A binder for this site on adenosylcobinamide kinase has a mixed surface to satisfy. Aromatic and aliphatic side chains, which gain from being covered, lie among loops rich in charges and amides, which need new partners if they give up water. The starting design is a 64-residue minibinder that meets this surface with two helices.

Target sequence: MAKQSSLIFISGGVRSGKSRFAERLAASIANQTAGNLHYIAAGQSSDPEMERRIVRHQKDRSKSGLNWKKWEQPRGLKRLSSVFTSNDVVLLDCLTTLLNNEFFSSEDLWKESFFQEQIMCSIIEGVEQIAKSCRALIIVSNEVLNERIGNNELVFIYGRMLGRLHQHIVTSAKEAYLVEAGIPVRMKGVDGHEGSHDSRNGIGCWEKPDSDSDLQGFCQ

Starting binder: SKRRRTRIDLEFLETFAAQLADAIASLEARGGGASSRKFIEELREALRYLQEEARSSREWLARN

Co-folded model of the target and the binder:
Amino acid sequence: MAKQSSLIFISGGVRSGKSRFAERLAASIANQTAGNLHYIAAGQSSDPEMERRIVRHQKDRSKSGLNWKKWEQPRGLKRLSSVFTSNDVVLLDCLTTLLNNEFFSSEDLWKESFFQEQIMCSIIEGVEQIAKSCRALIIVSNEVLNERIGNNELVFIYGRMLGRLHQHIVTSAKEAYLVEAGIPVRMKGVDGHEGSHDSRNGIGCWEKPDSDSDLQGFCQ
Amino acid sequence: SKRRRTRIDLEFLETFAAQLADAIASLEARGGGASSRKFIEELREALRYLQEEARSSREWLARN
Repeated sequence: MAKQSSLIFISGGVRSGKSRFAERLAASIANQTAGNLHYIAAGQSSDPEMERRIVRHQKDRSKSGLNWKKWEQPRGLKRLSSVFTSNDVVLLDCLTTLLNNEFFSSEDLWKESFFQEQIMCSIIEGVEQIAKSCRALIIVSNEVLNERIGNNELVFIYGRMLGRLHQHIVTSAKEAYLVEAGIPVRMKGVDGHEGSHDSRNGIGCWEKPDSDSDLQGFCQ
Repeated sequence: SKRRRTRIDLEFLETFAAQLADAIASLEARGGGASSRKFIEELREALRYLQEEARSSREWLARN
């Protein structure tokens, strides 16, 4: 019997409600499969209020019967590839923070295309390995900046890397959502459900496919 | 619309600027040699660019 596992991609703006939607979706899936909830934090909290929210969430889980386990993994996502089981639901929040941490890990190499490809391949490999090992991997990310970024090389390179990661991950994903003003819109999913053709055309969260944005060969 | 797109871009610019500021602070706390200072300068240049783009977007939204 073929294993059913899912990669789900969720994007939106800072205050779009994307994280809340992702948490609700993860909990719904875990409830249906009696699986455990896992949260992969790519960032370090520098806000004491955010720390209190994390602690409060853990207390609430003991009352609800749903338990979130937190993993702090700012880089090296692949290191978590063997810690999940087939019933687990895993939420990564967020991809942009993970990319930032990897991108800024070398003071000398960030301009080198070989290093850029290694980072993207490493992230993609981690995503694919975790998605195969669990019931569902849900990835939260920000919308991509307009390609007309202008006159700063670092911002241009970063934006291009993020766009390529989004395109690759969406290609691999079973489902993809854009969240705007608290409302999730399915952009990829089950047969015949395109979420709303108008919403997809107007949002632009996915880069148009072209031949030079493909990461073929570097992740093999 | 242009207003909606501008608001989306502003949110990204502000988010990335905050992430760069955090990265700079972390690198400065570690200390380092000449290559670290050069990298920090490149991050600061990118941060200034993002902040200026964000300021421009905020001003446009306020006028329109």

Every structure and every effect on binding here is a computed judgment of the interface, with nothing measured. Each trial mutates the binder's best version so far, the running best, and is compared with it. Only improvements are carried forward.

Would you expect Q19→V to loosen the binder's hold on the target?

Prediction: Yes, it loosens. Q19, on helix 1, hydrogen bonds to target T97 and N100, whereas valine only rests against target N100 and F104. Polar links from binder R30 and E42 also disappear. The position probably prefers a polar side chain, and the starting design stays.

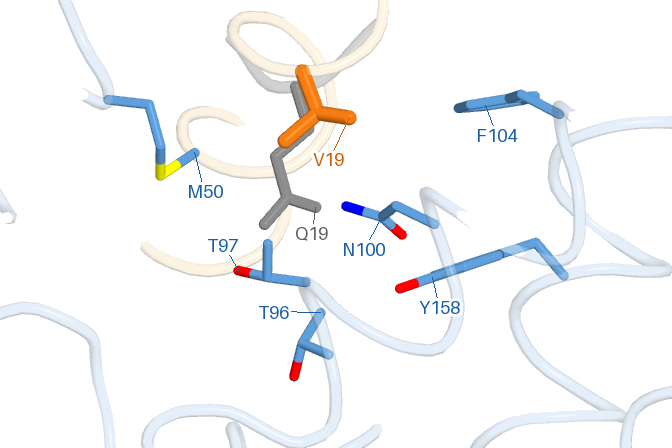
Q19→V near target T97, N100 and F104, with the old side chain gray, the new one orange and target residues blue. Each close-up shows one of several predicted models, with close polar atoms joined by dashes; some don't hold up in repeat predictions, and the text doesn't count them.

Is predicted binding preserved in the T15→D variant?

Prediction: Preserved and improved. On helix 1, aspartate keeps threonine's contact with target V14 and adds a hydrogen bond to target N142. A carboxylate is a good acceptor for an amide, which may explain the gain. D15 joins the running best.

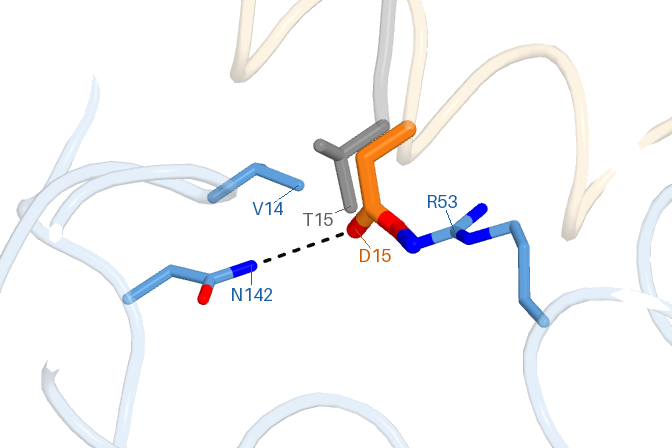
T15→D near target V14, R53 and N142.

Is the modelled effect of Q19→E + Y49→E on affinity enhancing, neutral or detrimental?

Prediction: Strongly detrimental. E19 keeps a hydrogen bond to target N100 and also reaches target T97 and M50. On helix 2, Y49 lies against target N151, N152 and V155 and bonds to the backbone of I149 and N151, but glutamate engages only N152. Losing the broad ring is the likelier cause, though the mutations are not separated.

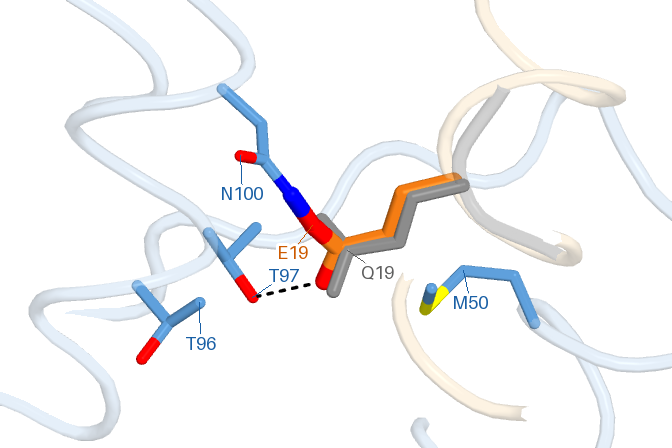
Q19→E near target M50, T97 and N100.

What's the computed binding verdict on D15→Q + S36→N + E42→I + Y49→S?

Prediction: Unfavorable, with much weaker binding. Q15 retains aspartate's contacts. On helix 2, N36 loses a faint touch on target E107, I42 meets target W110 without glutamate's hydrogen bond, and S49 reaches only target N152. Serine seems too small to replace tyrosine, but any of the four mutations could contribute.

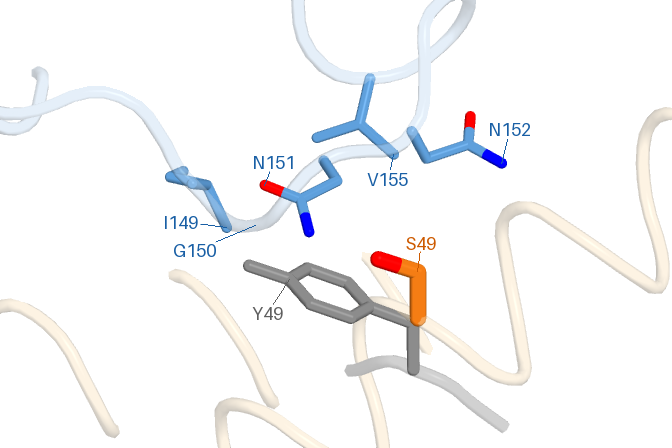
Y49→S near target I149, N151, N152 and V155.

With A23→R + S36→T, should we expect the binder to hold on more firmly?

Prediction: Yes, more firmly. A23, on helix 1, only grazes target F104, while arginine lies against that ring and hydrogen bonds to target N100 and N101. T36 turns a marginal contact with target E107 into close contact and a hydrogen bond. Binder R4 also gains a salt bridge to target E143. Both larger side chains plausibly fill unused space, and both are carried forward.

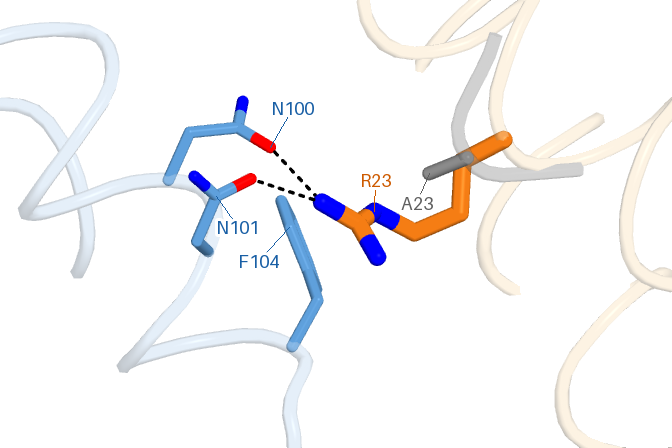
A23→R near target N100, N101 and F104.

Would you expect R5→M + E11→I + F16→I + E45→Y to loosen the hold?

Prediction: Yes, greatly. F16, midway along helix 1, spans target F104, V155 and Y158, and isoleucine keeps only Y158. Earlier on that helix, I11 cannot make glutamate's hydrogen bonds to the backbone of target V14 and R15. M5 settles against target N146, position 45 still only skims target N152, and binder Y49 loses its backbone bonds. Poorer coverage of the hydrophobic patch is a reasonable suspect among several.

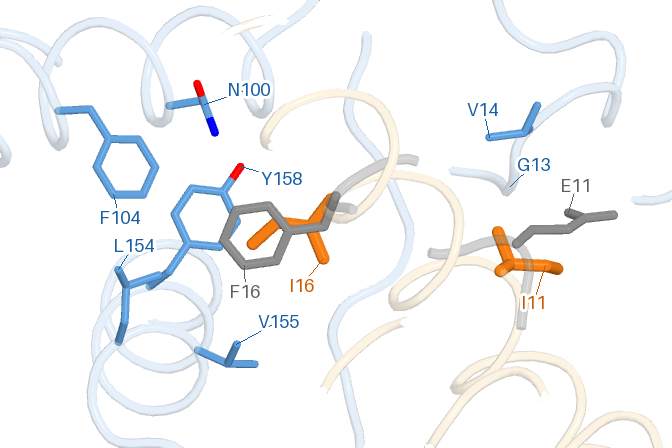
F16→I + E11→I near target V14, F104, V155 and Y158.

Does the E11→D variant preserve modelled binding?

Prediction: Yes, essentially. The shorter acid still touches target V14 but gives up the bonds to the backbone of V14 and R15. These may be dispensable, or offset by a new bond from binder D9 to the backbone of target N146. The running best keeps E11.

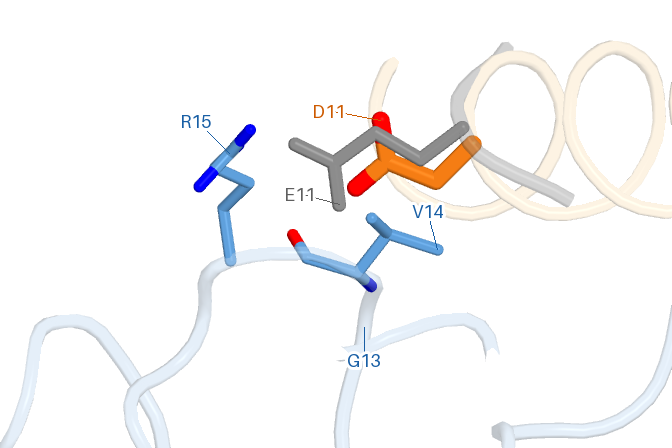
E11→D near target G13, V14 and R15.

How would you classify the predicted effect of F39→M + Y49→I on affinity: enhancing, neutral or detrimental?

Prediction: Detrimental. On helix 2, M39 meets the same target residues as phenylalanine: F104, E107 and W110. I49 keeps only target N152, losing tyrosine's other contacts and its hydrogen bonds. This suggests that hydrophobicity alone is insufficient at position 49, although contacts also shift elsewhere.

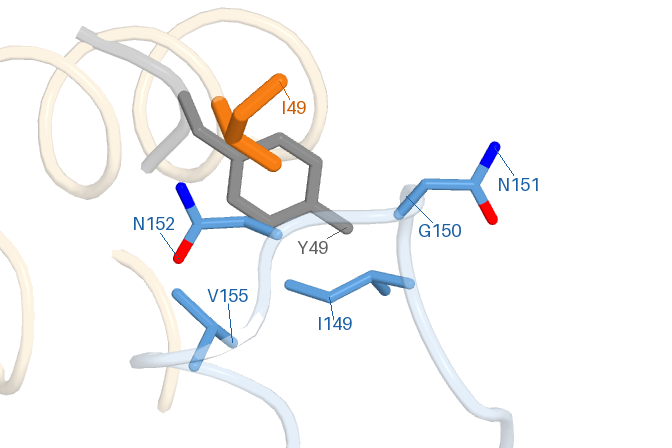
Y49→I near target I149, N151, N152 and V155.

What binding verdict would you expect for Q19→S + E53→I?

Prediction: Indifferent, with no real change. Serine loses glutamine's contact with target S45 but still hydrogen bonds to target N100, which valine's side chain cannot do. Position 53, on helix 2, has no lasting contact before or after. A small polar residue appears adequate at 19, though neither mutation is kept.

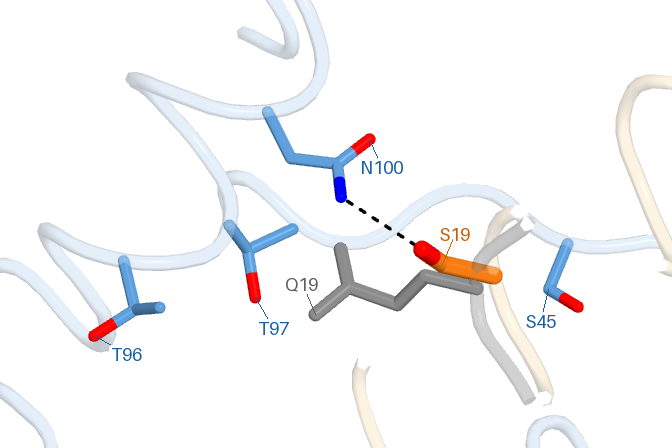
Q19→S near target S45, T97 and N100.

Would Q19→E + D22→N + R23→Q + T36→S give a firmer modelled grip?

Prediction: No, about as firm as before. E19 and Q23 lose their predecessors' hydrogen bonds, yet both lie against target F104. Binder position 22 remains at the fringe, and S36 still bonds to target E107. The contacts do not explain why the lost bonds cost so little.

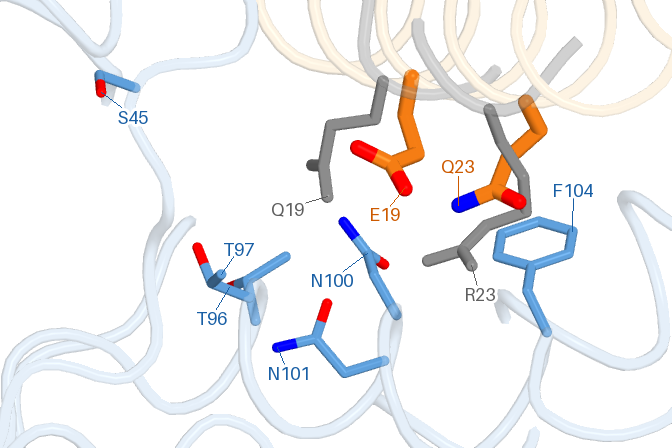
Q19→E + R23→Q near target S45, N100, N101 and F104.

Would you expect D9→Q to loosen the binder's hold?

Prediction: No, the hold is about the same. On helix 1, glutamine only brushes target L145, where aspartate sits snugly. Binder F12 also leaves that leucine, but binder R5 and I8 move onto it, perhaps compensating.

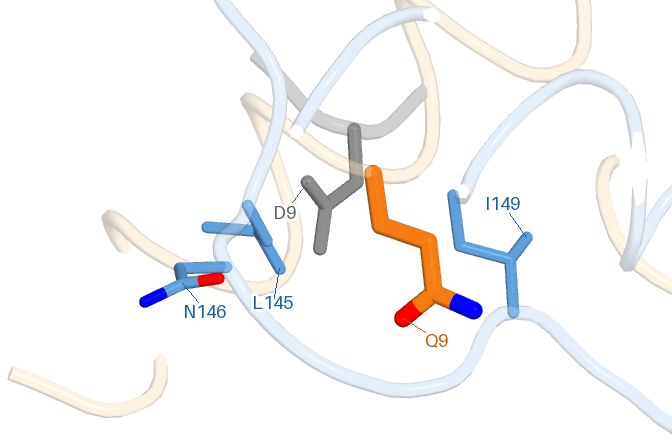
D9→Q near target L145, N146 and I149.

Is computed binding preserved with E42→V?

Prediction: Yes, essentially preserved. Valine stays against target W110 but cannot accept its hydrogen bond. Covering the tryptophan may be enough, with the bond adding little. The running best is unchanged.

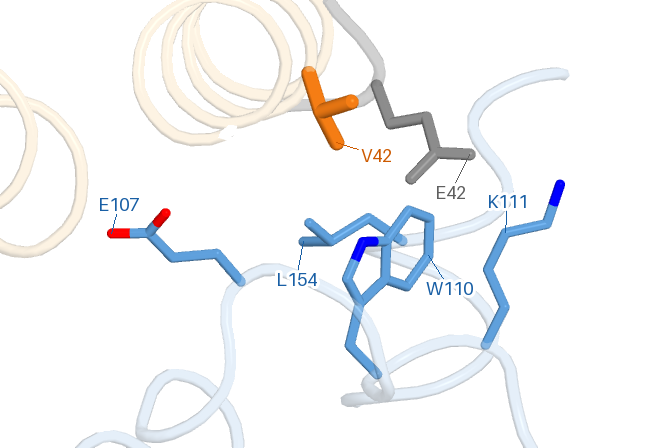
E42→V near target W110, K111 and L154.

Is E11→Y + F16→I + D22→T + Y49→E enhancing, neutral or detrimental to predicted affinity?

Prediction: Severely detrimental. I16 again loses target F104 and V155, and E49 is confined to target N152. Y11 touches target V14 without the backbone bonds, while T22 loses a slight contact with target Q44. Removing two rings that both cover target V155 probably does much of the harm, though neither mutation is isolated.

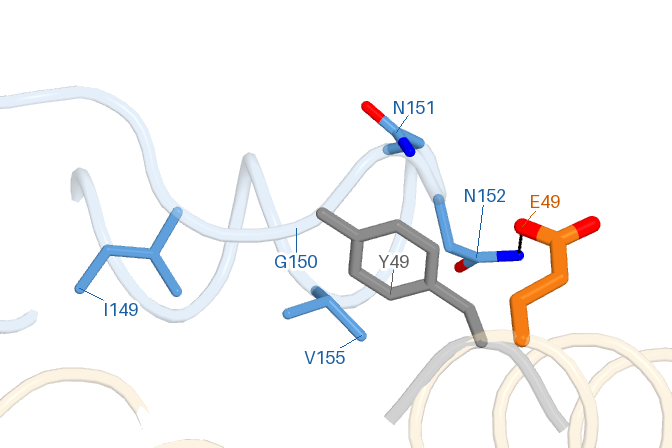
Y49→E near target I149, N151, N152 and V155.

What's the modelled binding verdict on E11→N + E42→V?

Prediction: Indifferent, with little change. N11 shifts to target G13 and drops the backbone bonds, and V42 again rests on target W110. Binder Y49 keeps its ring but loses its bonds to the backbone of target I149 and N151, hinting that the ring matters more than the hydroxyl.

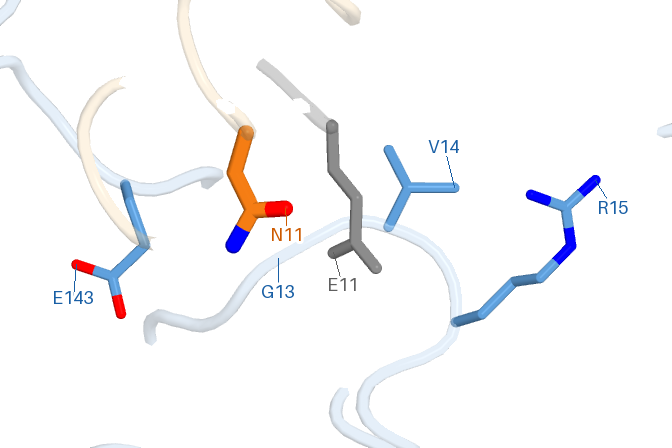
E11→N near target G13, V14 and R15.

With E11→D + L13→D + F39→A + E42→D, would you expect the binder to hold on more firmly?

Prediction: Yes, more firmly. On helix 1, D13 trades leucine's contact with target L145 for a salt bridge to target R148. D42 stays against target W110, exchanging its hydrogen bond for a salt bridge to target K111. D11 keeps contact with target V14 without the backbone bonds, and A39 gives up target F104 and W110, retaining E107. The new charge pairs plausibly outweigh the lost hydrophobic contact, but credit belongs to the group, and all four are kept.

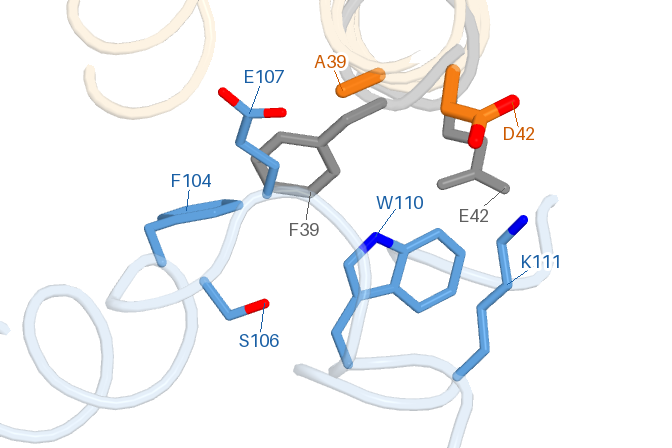
E42→D + F39→A near target F104, E107, W110 and K111.

The best design overall carries E11→D + L13→D + T15→D + A23→R + S36→T + F39→A + E42→D. It is predicted to bind far better than the start, with a confidently modelled interface.

Final binder: SKRRRTRIDLDFDEDFAAQLADRIASLEARGGGASTRKAIEDLREALRYLQEEARSSREWLARN

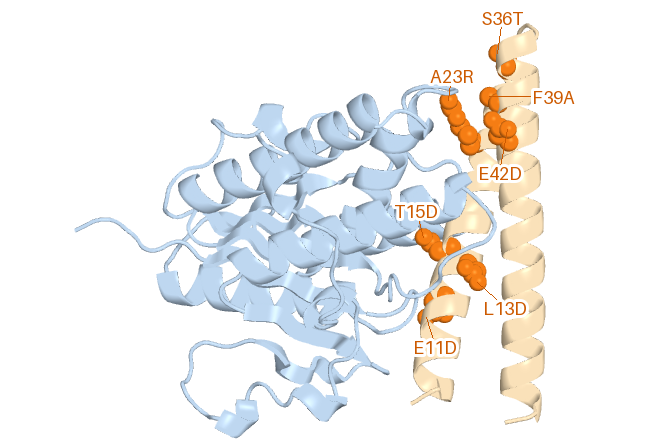
The final complex, with the target pale blue, the binder pale orange and side chains that differ from the start as orange spheres.

The predictions favor a hydrophobic center, with binder F16 over target F104, L154, V155 and Y158, and binder Y49 against target V155 and the G150 to N152 loop. Every trial replacing either ring fares worse, although always alongside other mutations. Binder I8, F12, L20, L43, A46 and L50 add nonpolar contacts but are untested.

Around that center, the predictions favor polar groups matched to the target: acids at binder 13 and 42 facing target R148 and K111, arginine at 23 along target F104, and threonine at 36 bonding to target E107. Aspartate at binder 15 is the only improvement made alone, though its bond to target N142 is absent from the final model. Binder positions 9, 11 and 42 tolerate substitution, and 39 need not be aromatic. What the predictions advise against is valine in place of a polar residue at binder 19, and trading the rings at 16 or 49 for smaller side chains.